Interviewer: The binder covers a mostly helical surface on a winged helix-turn-helix transcriptional regulator from Cytophagales.

The target is: MVGQTATRFSACLLFSANALARATTAIGDAAFSRFGLSYSHAYLLSEVAVMPGATPSYLSQQLYLTPSTVTRLIEKLEQKGLVTRRPDGKNTLVYATEAGQALVPAITDAWQQNWDTFKGLLGDEEALKLTERVFKAADALSGKP

The starting minibinder, 63 residues long, is: SWEEILKKLEELLEEGKRKGILVLIGMAEFFIRLIKIMLKYGKPEEYKERVRKHAEKLIKEAQ

Here is the predicted structure of the unmutated complex.
């Protein structure tokens, strides 16, 4: 017999998804705060580090972010000296600088610690299942092109 | 050796694709790409050791 939840809003997908996003973002941002980066900046830097010459369009698709958001993230990382942009005809190619590349192992440490935190709080199997279910739902609801 | 680590990561990638395990696919792809970039451009031994530690943790936990 399932008891009553602490809030009736738990039955609402919109409410629960946003509560999850806030909780996971708080944990993620705490993990990356020592680099002066949000989790979004850390994810963008790590993607550029393993895909040198990535375009903003590619990054927008990979990170599930709007082009304007990607541009703002790139500008911040460039201001911090962690990435650089090079024109290539009509495209812009994004590269991690030496300083940006040097941060990647420490960002990976933080990413793995964050994953260990999720596993500790949710259980190993549930953390994996939840990640897959949430991404599939986000993809289905976005009308992903 | 790095060749052994890459071989194991490529095996994990194929297993993840076969079983449809998104987290395994994503993690294996990231480390394969990171190691190839690291070896192509040359990185200090401290950098390499951190990358090795994380790649080996993934391999161990997947088995």

How do they meet?

Designer: The binder's second helix lays hydrophobic side chains against target V50, V104, W111 and W115, while its third faces P105, D109 and D116. All structures and effects here are computed, not measured, and rest on a model's assessment of the interface. Each variant is compared with the reference, the best design so far.

Interviewer: Does the K43→S, H54→F variant gain or lose affinity?

Designer: It loses predicted affinity. K43 only grazes target Q101, but H54 hydrogen-bonds to target D109 and Q112, which a phenylalanine side chain cannot do. That may matter, though the variant cannot be placed reliably.

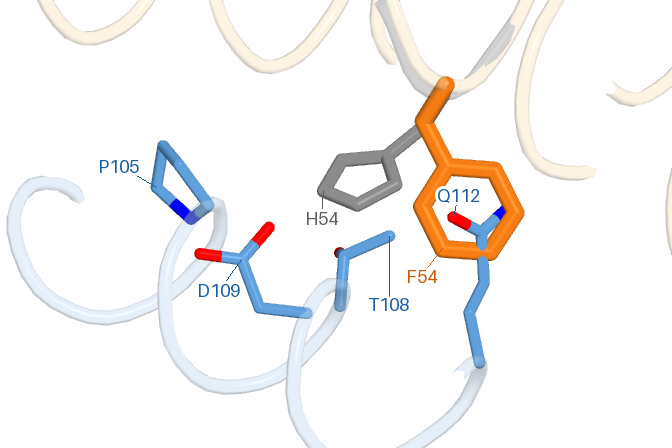
H54→F overlaid on the reference pose near target T108, D109 and Q112, with the old side chain gray, the new orange and target residues blue. In every panel, a dashed line is a polar contact in that particular model; the discussion ignores those that don't recur across predictions.

Interviewer: Would it bind better or worse after I21→L, F30→Y and R33→E?

Designer: Worse, the prediction suggests. The pose is uncertain, but glutamate would turn a salt bridge with target E47 into repulsion. Tyrosine adds a hydroxyl where F30 meets target S46, V50 and W111, while I21 is peripheral.

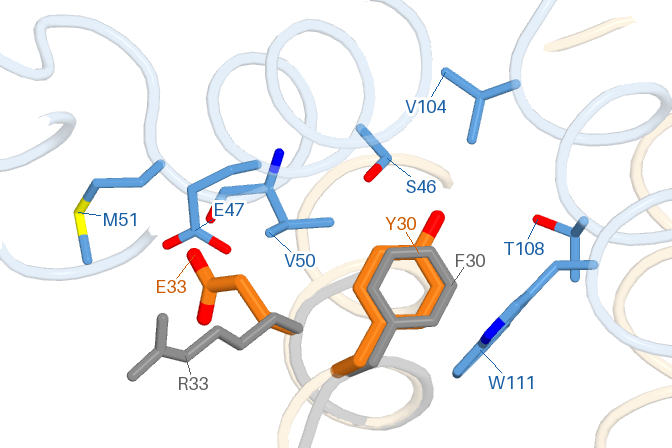
F30→Y and R33→E overlaid on the reference pose near target E47, V50 and W111.

Interviewer: What happens with I21→H, K43→T and K57→N?

Designer: Predicted binding decreases, with no dependable pose. I21 and K43 hardly reach the target, so losing K57's salt bridge to target D116 is a plausible cause.

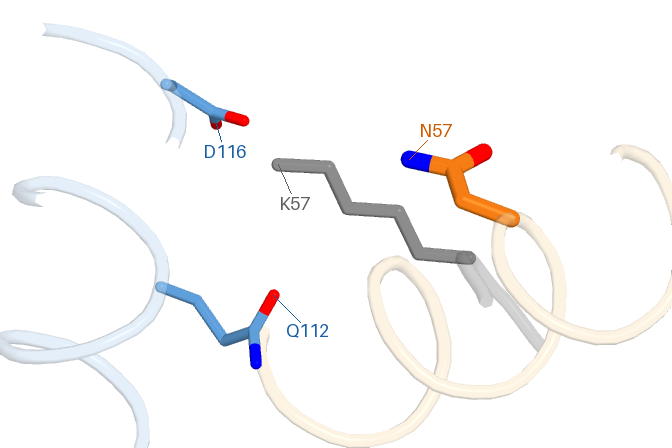
K57→N near target Q112 and D116.

Interviewer: With R33→L alone, would binding remain the same?

Designer: No, it is expected to decrease. R33 pairs with target E47 and rests on V50. Leucine's placement is unresolved, but hydrophobicity seems a poor replacement for that charge.

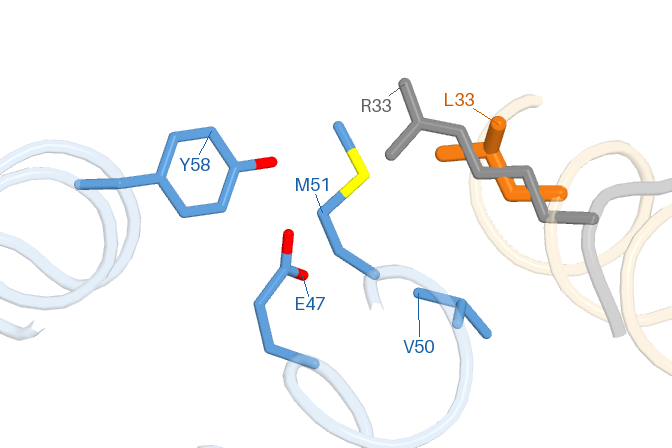
R33→L near target E47 and V50.

Interviewer: Is binding impaired by M27→Q, F30→W and Y41→T?

Designer: No, predicted binding is enhanced, and this becomes the reference. W30 keeps phenylalanine's contacts, reaches target V104 and hydrogen-bonds to T108, as its larger ring and NH group allow. Position 27 loosens against target W115, and 41 has no stable contact either way. Tryptophan may explain the gain, but it is not isolated.

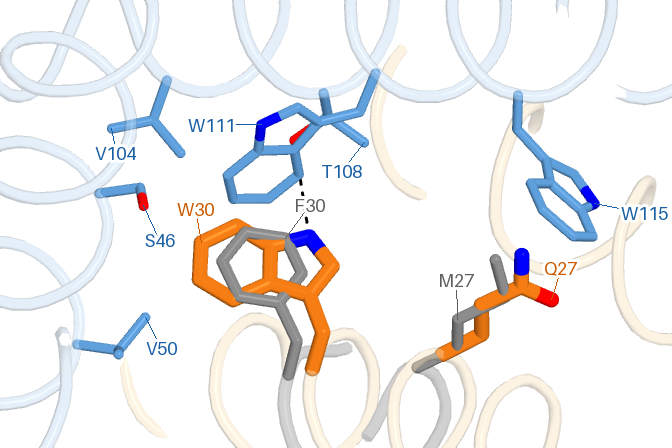
F30→W and M27→Q near target V104, T108, W111 and W115.

Interviewer: Do W30→M, R50→Y and H54→S raise or lower affinity?

Designer: They lower modelled affinity sharply, leaving no clear pose. Together they remove the ring bonded to target T108, the charge paired with D109 and the histidine lying against both.

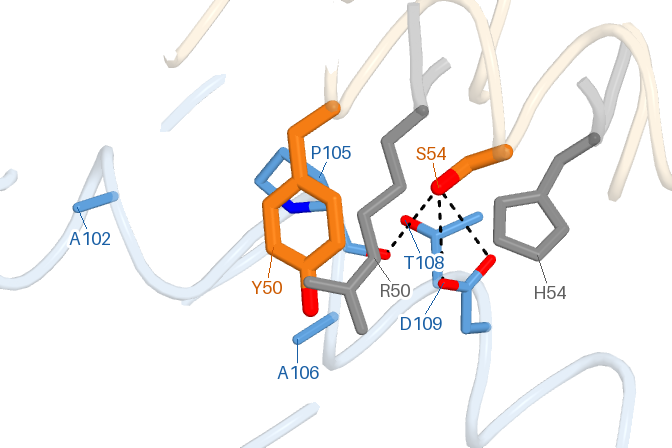
R50→Y and H54→S near target P105, T108 and D109.

Interviewer: Better or worse after E14→K, W30→L and Y47→F?

Designer: Much worse, as modelled, and the new contacts are unknown. E14 lacks a steady partner, and phenylalanine retains the ring Y47 sets against target P105. Suspicion falls on leucine, which lacks tryptophan's breadth and hydrogen-bond donor.

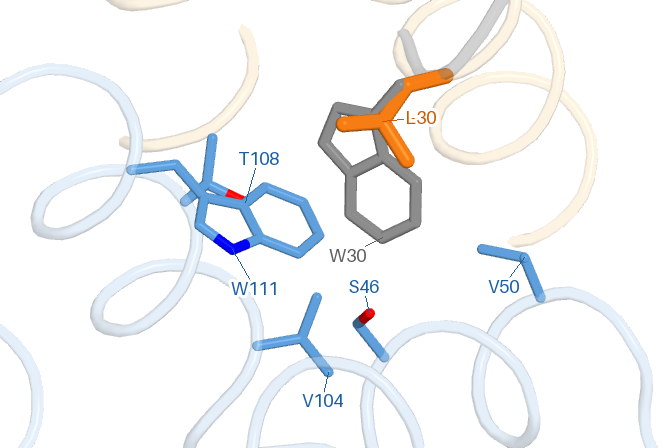
W30→L overlaid on the reference pose near target V50, T108 and W111.

Interviewer: Suppose we introduce I21→H and W30→V. What happens?

Designer: Computed binding falls steeply, without a settled pose. I21 merely brushes target L128, whereas valine is probably too small to span target S46, V50, V104 and W111 as W30 does.

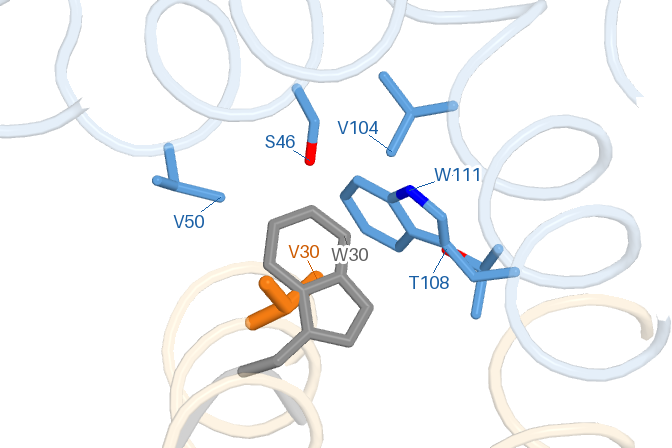
W30→V near target S46, V50, V104 and W111.

Interviewer: Would binding stay the same with Q27→R, R33→E and R50→E?

Designer: No, a decrease is predicted. R27 sits more fully against target W115, and the glutamates still touch V50 and P105. However, the salt bridges to target E47 and D109 vanish, as does W30's hydrogen bond. Packing apparently fails to compensate.

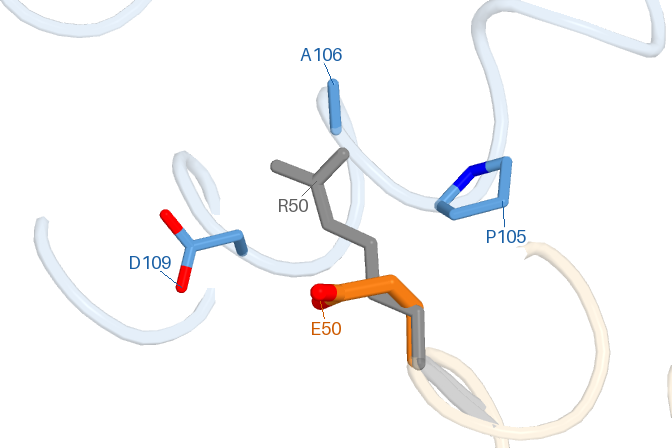
R50→E near target P105, A106 and D109.

Interviewer: Do K43→R and H54→I impair binding?

Designer: They enhance it in the prediction, and both carry forward. R43 forms a salt bridge with target E98 and lies against Q101. Isoleucine preserves the packing on target T108 and D109, where H54 has already lost its starting hydrogen bonds, so going nonpolar may cost little. Binder V51 also gains contact with target P105.

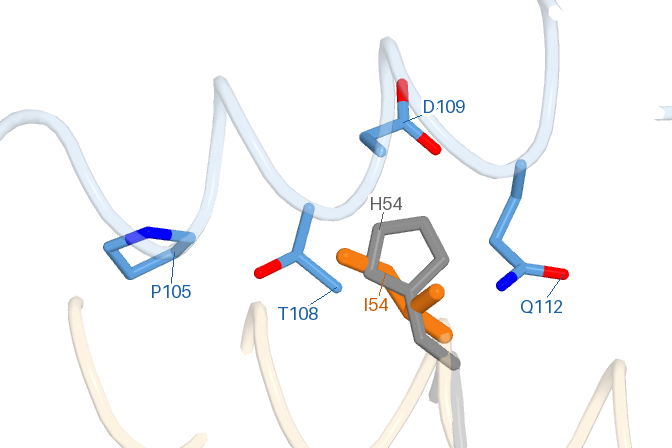
H54→I near target P105, T108 and D109.

Interviewer: Does the W30→L, I37→A variant gain or lose affinity?

Designer: It loses a great deal of predicted affinity. Of tryptophan's target partners, L30 keeps only W111. A37 gives up target V50 and P52 and just skims A49. Both smaller side chains seem to leave this hydrophobic patch underfilled.

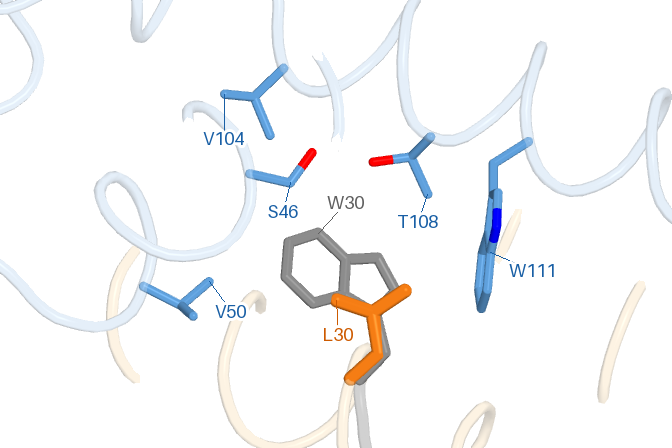
W30→L near target V50, V104, T108 and W111.

Interviewer: Would Q27→M with R43→A bind better or worse?

Designer: Far worse, by prediction. Alanine loses target E98 and Q101, while position 27 remains marginal. W30's hydrogen bond and I37's contact with target V50 also disappear, suggesting that the disturbance spreads.

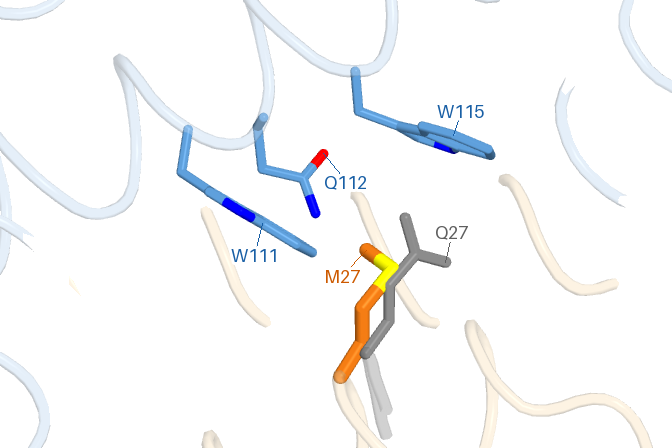
Q27→M near target W111, Q112 and W115.

Interviewer: What do W30→L and Y47→F do to binding?

Designer: Expected binding drops heavily, and no trustworthy pose emerges. In this reference, W30 and Y47 hydrogen-bond to target T108 and Q101 respectively. Neither replacement side chain can do so.

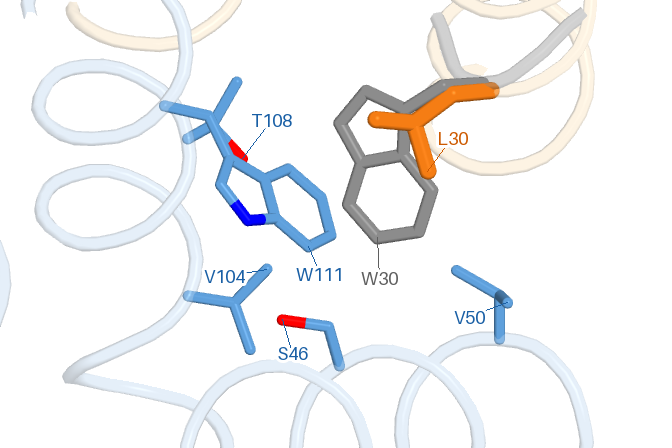
W30→L overlaid on the reference pose near target S46, V104 and T108.

Interviewer: Would binding be unchanged by L34→I, Y47→K and R50→Q?

Designer: No, a large decrease is computed. L34 nestles against target V50 and V104, while Y47 and R50 cover target P105. Altered branching or the lost ring could spoil that fit, but without a reliable pose the cause stays open.

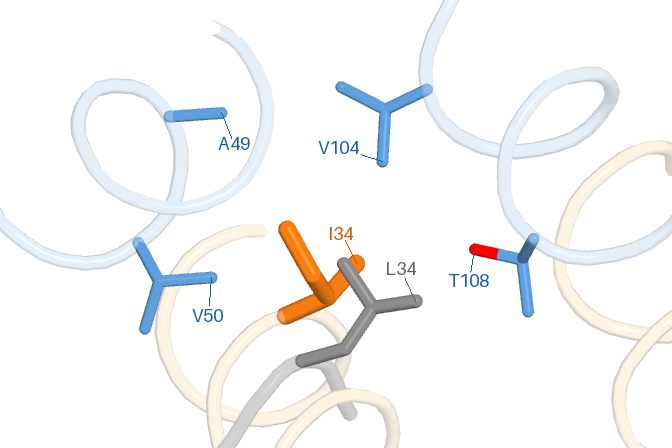
L34→I near target V50 and V104.

Interviewer: Is binding impaired by Y47→E?

Designer: It is predicted to improve, making this the reference. Binder E47 gives up the hydrogen bond to target Q101, keeps P105 and adds A102. R43 now hydrogen-bonds to target Q101, and I54 reaches target Q112. The glutamate forms no salt bridge with the target, so perhaps its smaller size lets neighbours settle.

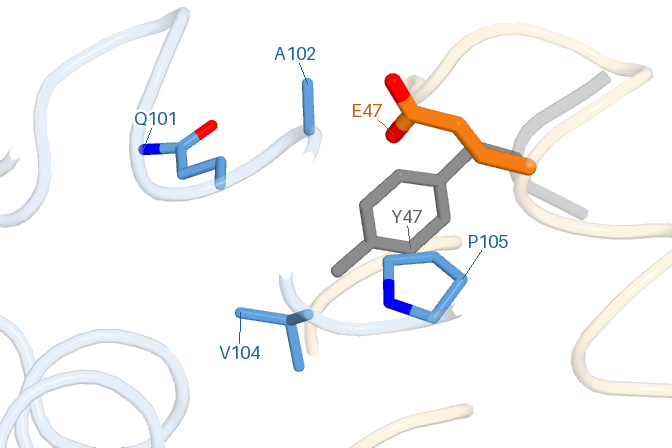
Y47→E near target Q101, A102 and P105.

Interviewer: Does the R33→N substitution gain or lose affinity?

Designer: It loses modelled affinity. Asparagine still touches target V50 but forfeits the salt bridge to target E47. As with leucine and glutamate here, the missing positive charge is the likely problem.

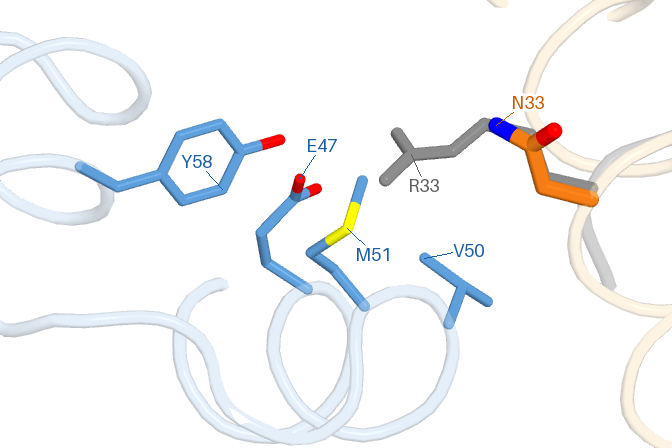
R33→N near target E47 and V50.

Interviewer: Which design is best overall?

Designer: The one carrying M27→Q, F30→W, Y41→T, K43→R, Y47→E and H54→I. It has a confidently modelled interface and is predicted to bind far better than the start.

Its sequence is: SWEEILKKLEELLEEGKRKGILVLIGQAEWFIRLIKIMLKTGRPEEEKERVRKIAEKLIKEAQ

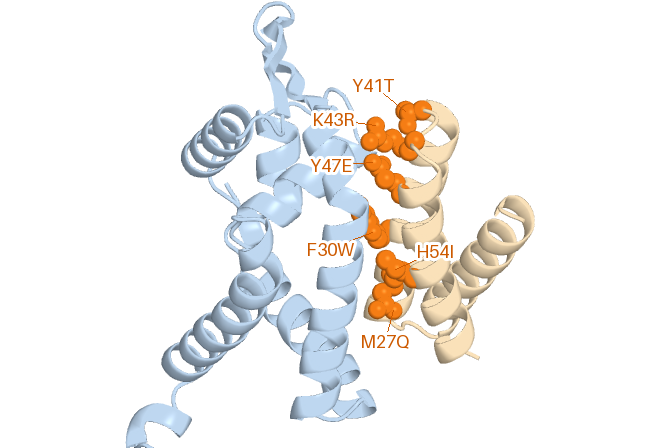
The final complex, with the target pale blue, the binder pale orange and side chains that differ from the start as orange spheres.

Interviewer: So what does this target want from a binder?

Designer: The predictions favor tryptophan at binder position 30, filling the patch around target V50, V104 and W111 while hydrogen-bonding to T108. Binder L22, V23, F31, L34 and I37 extend the hydrophobic contact. They also favor positive side chains facing the target's acids: binder R33, R43, R50 and K57 pair with target E47, E98, D109 and D116 respectively, though only R33 is tested alone. On the binder's third helix, glutamate is preferred to tyrosine at 47, and isoleucine suits 54, at least alongside R43.

They argue against removing the charge at 33 and against shrinking W30. Every variant that replaces that tryptophan is predicted to fare far worse, although each carries other substitutions too.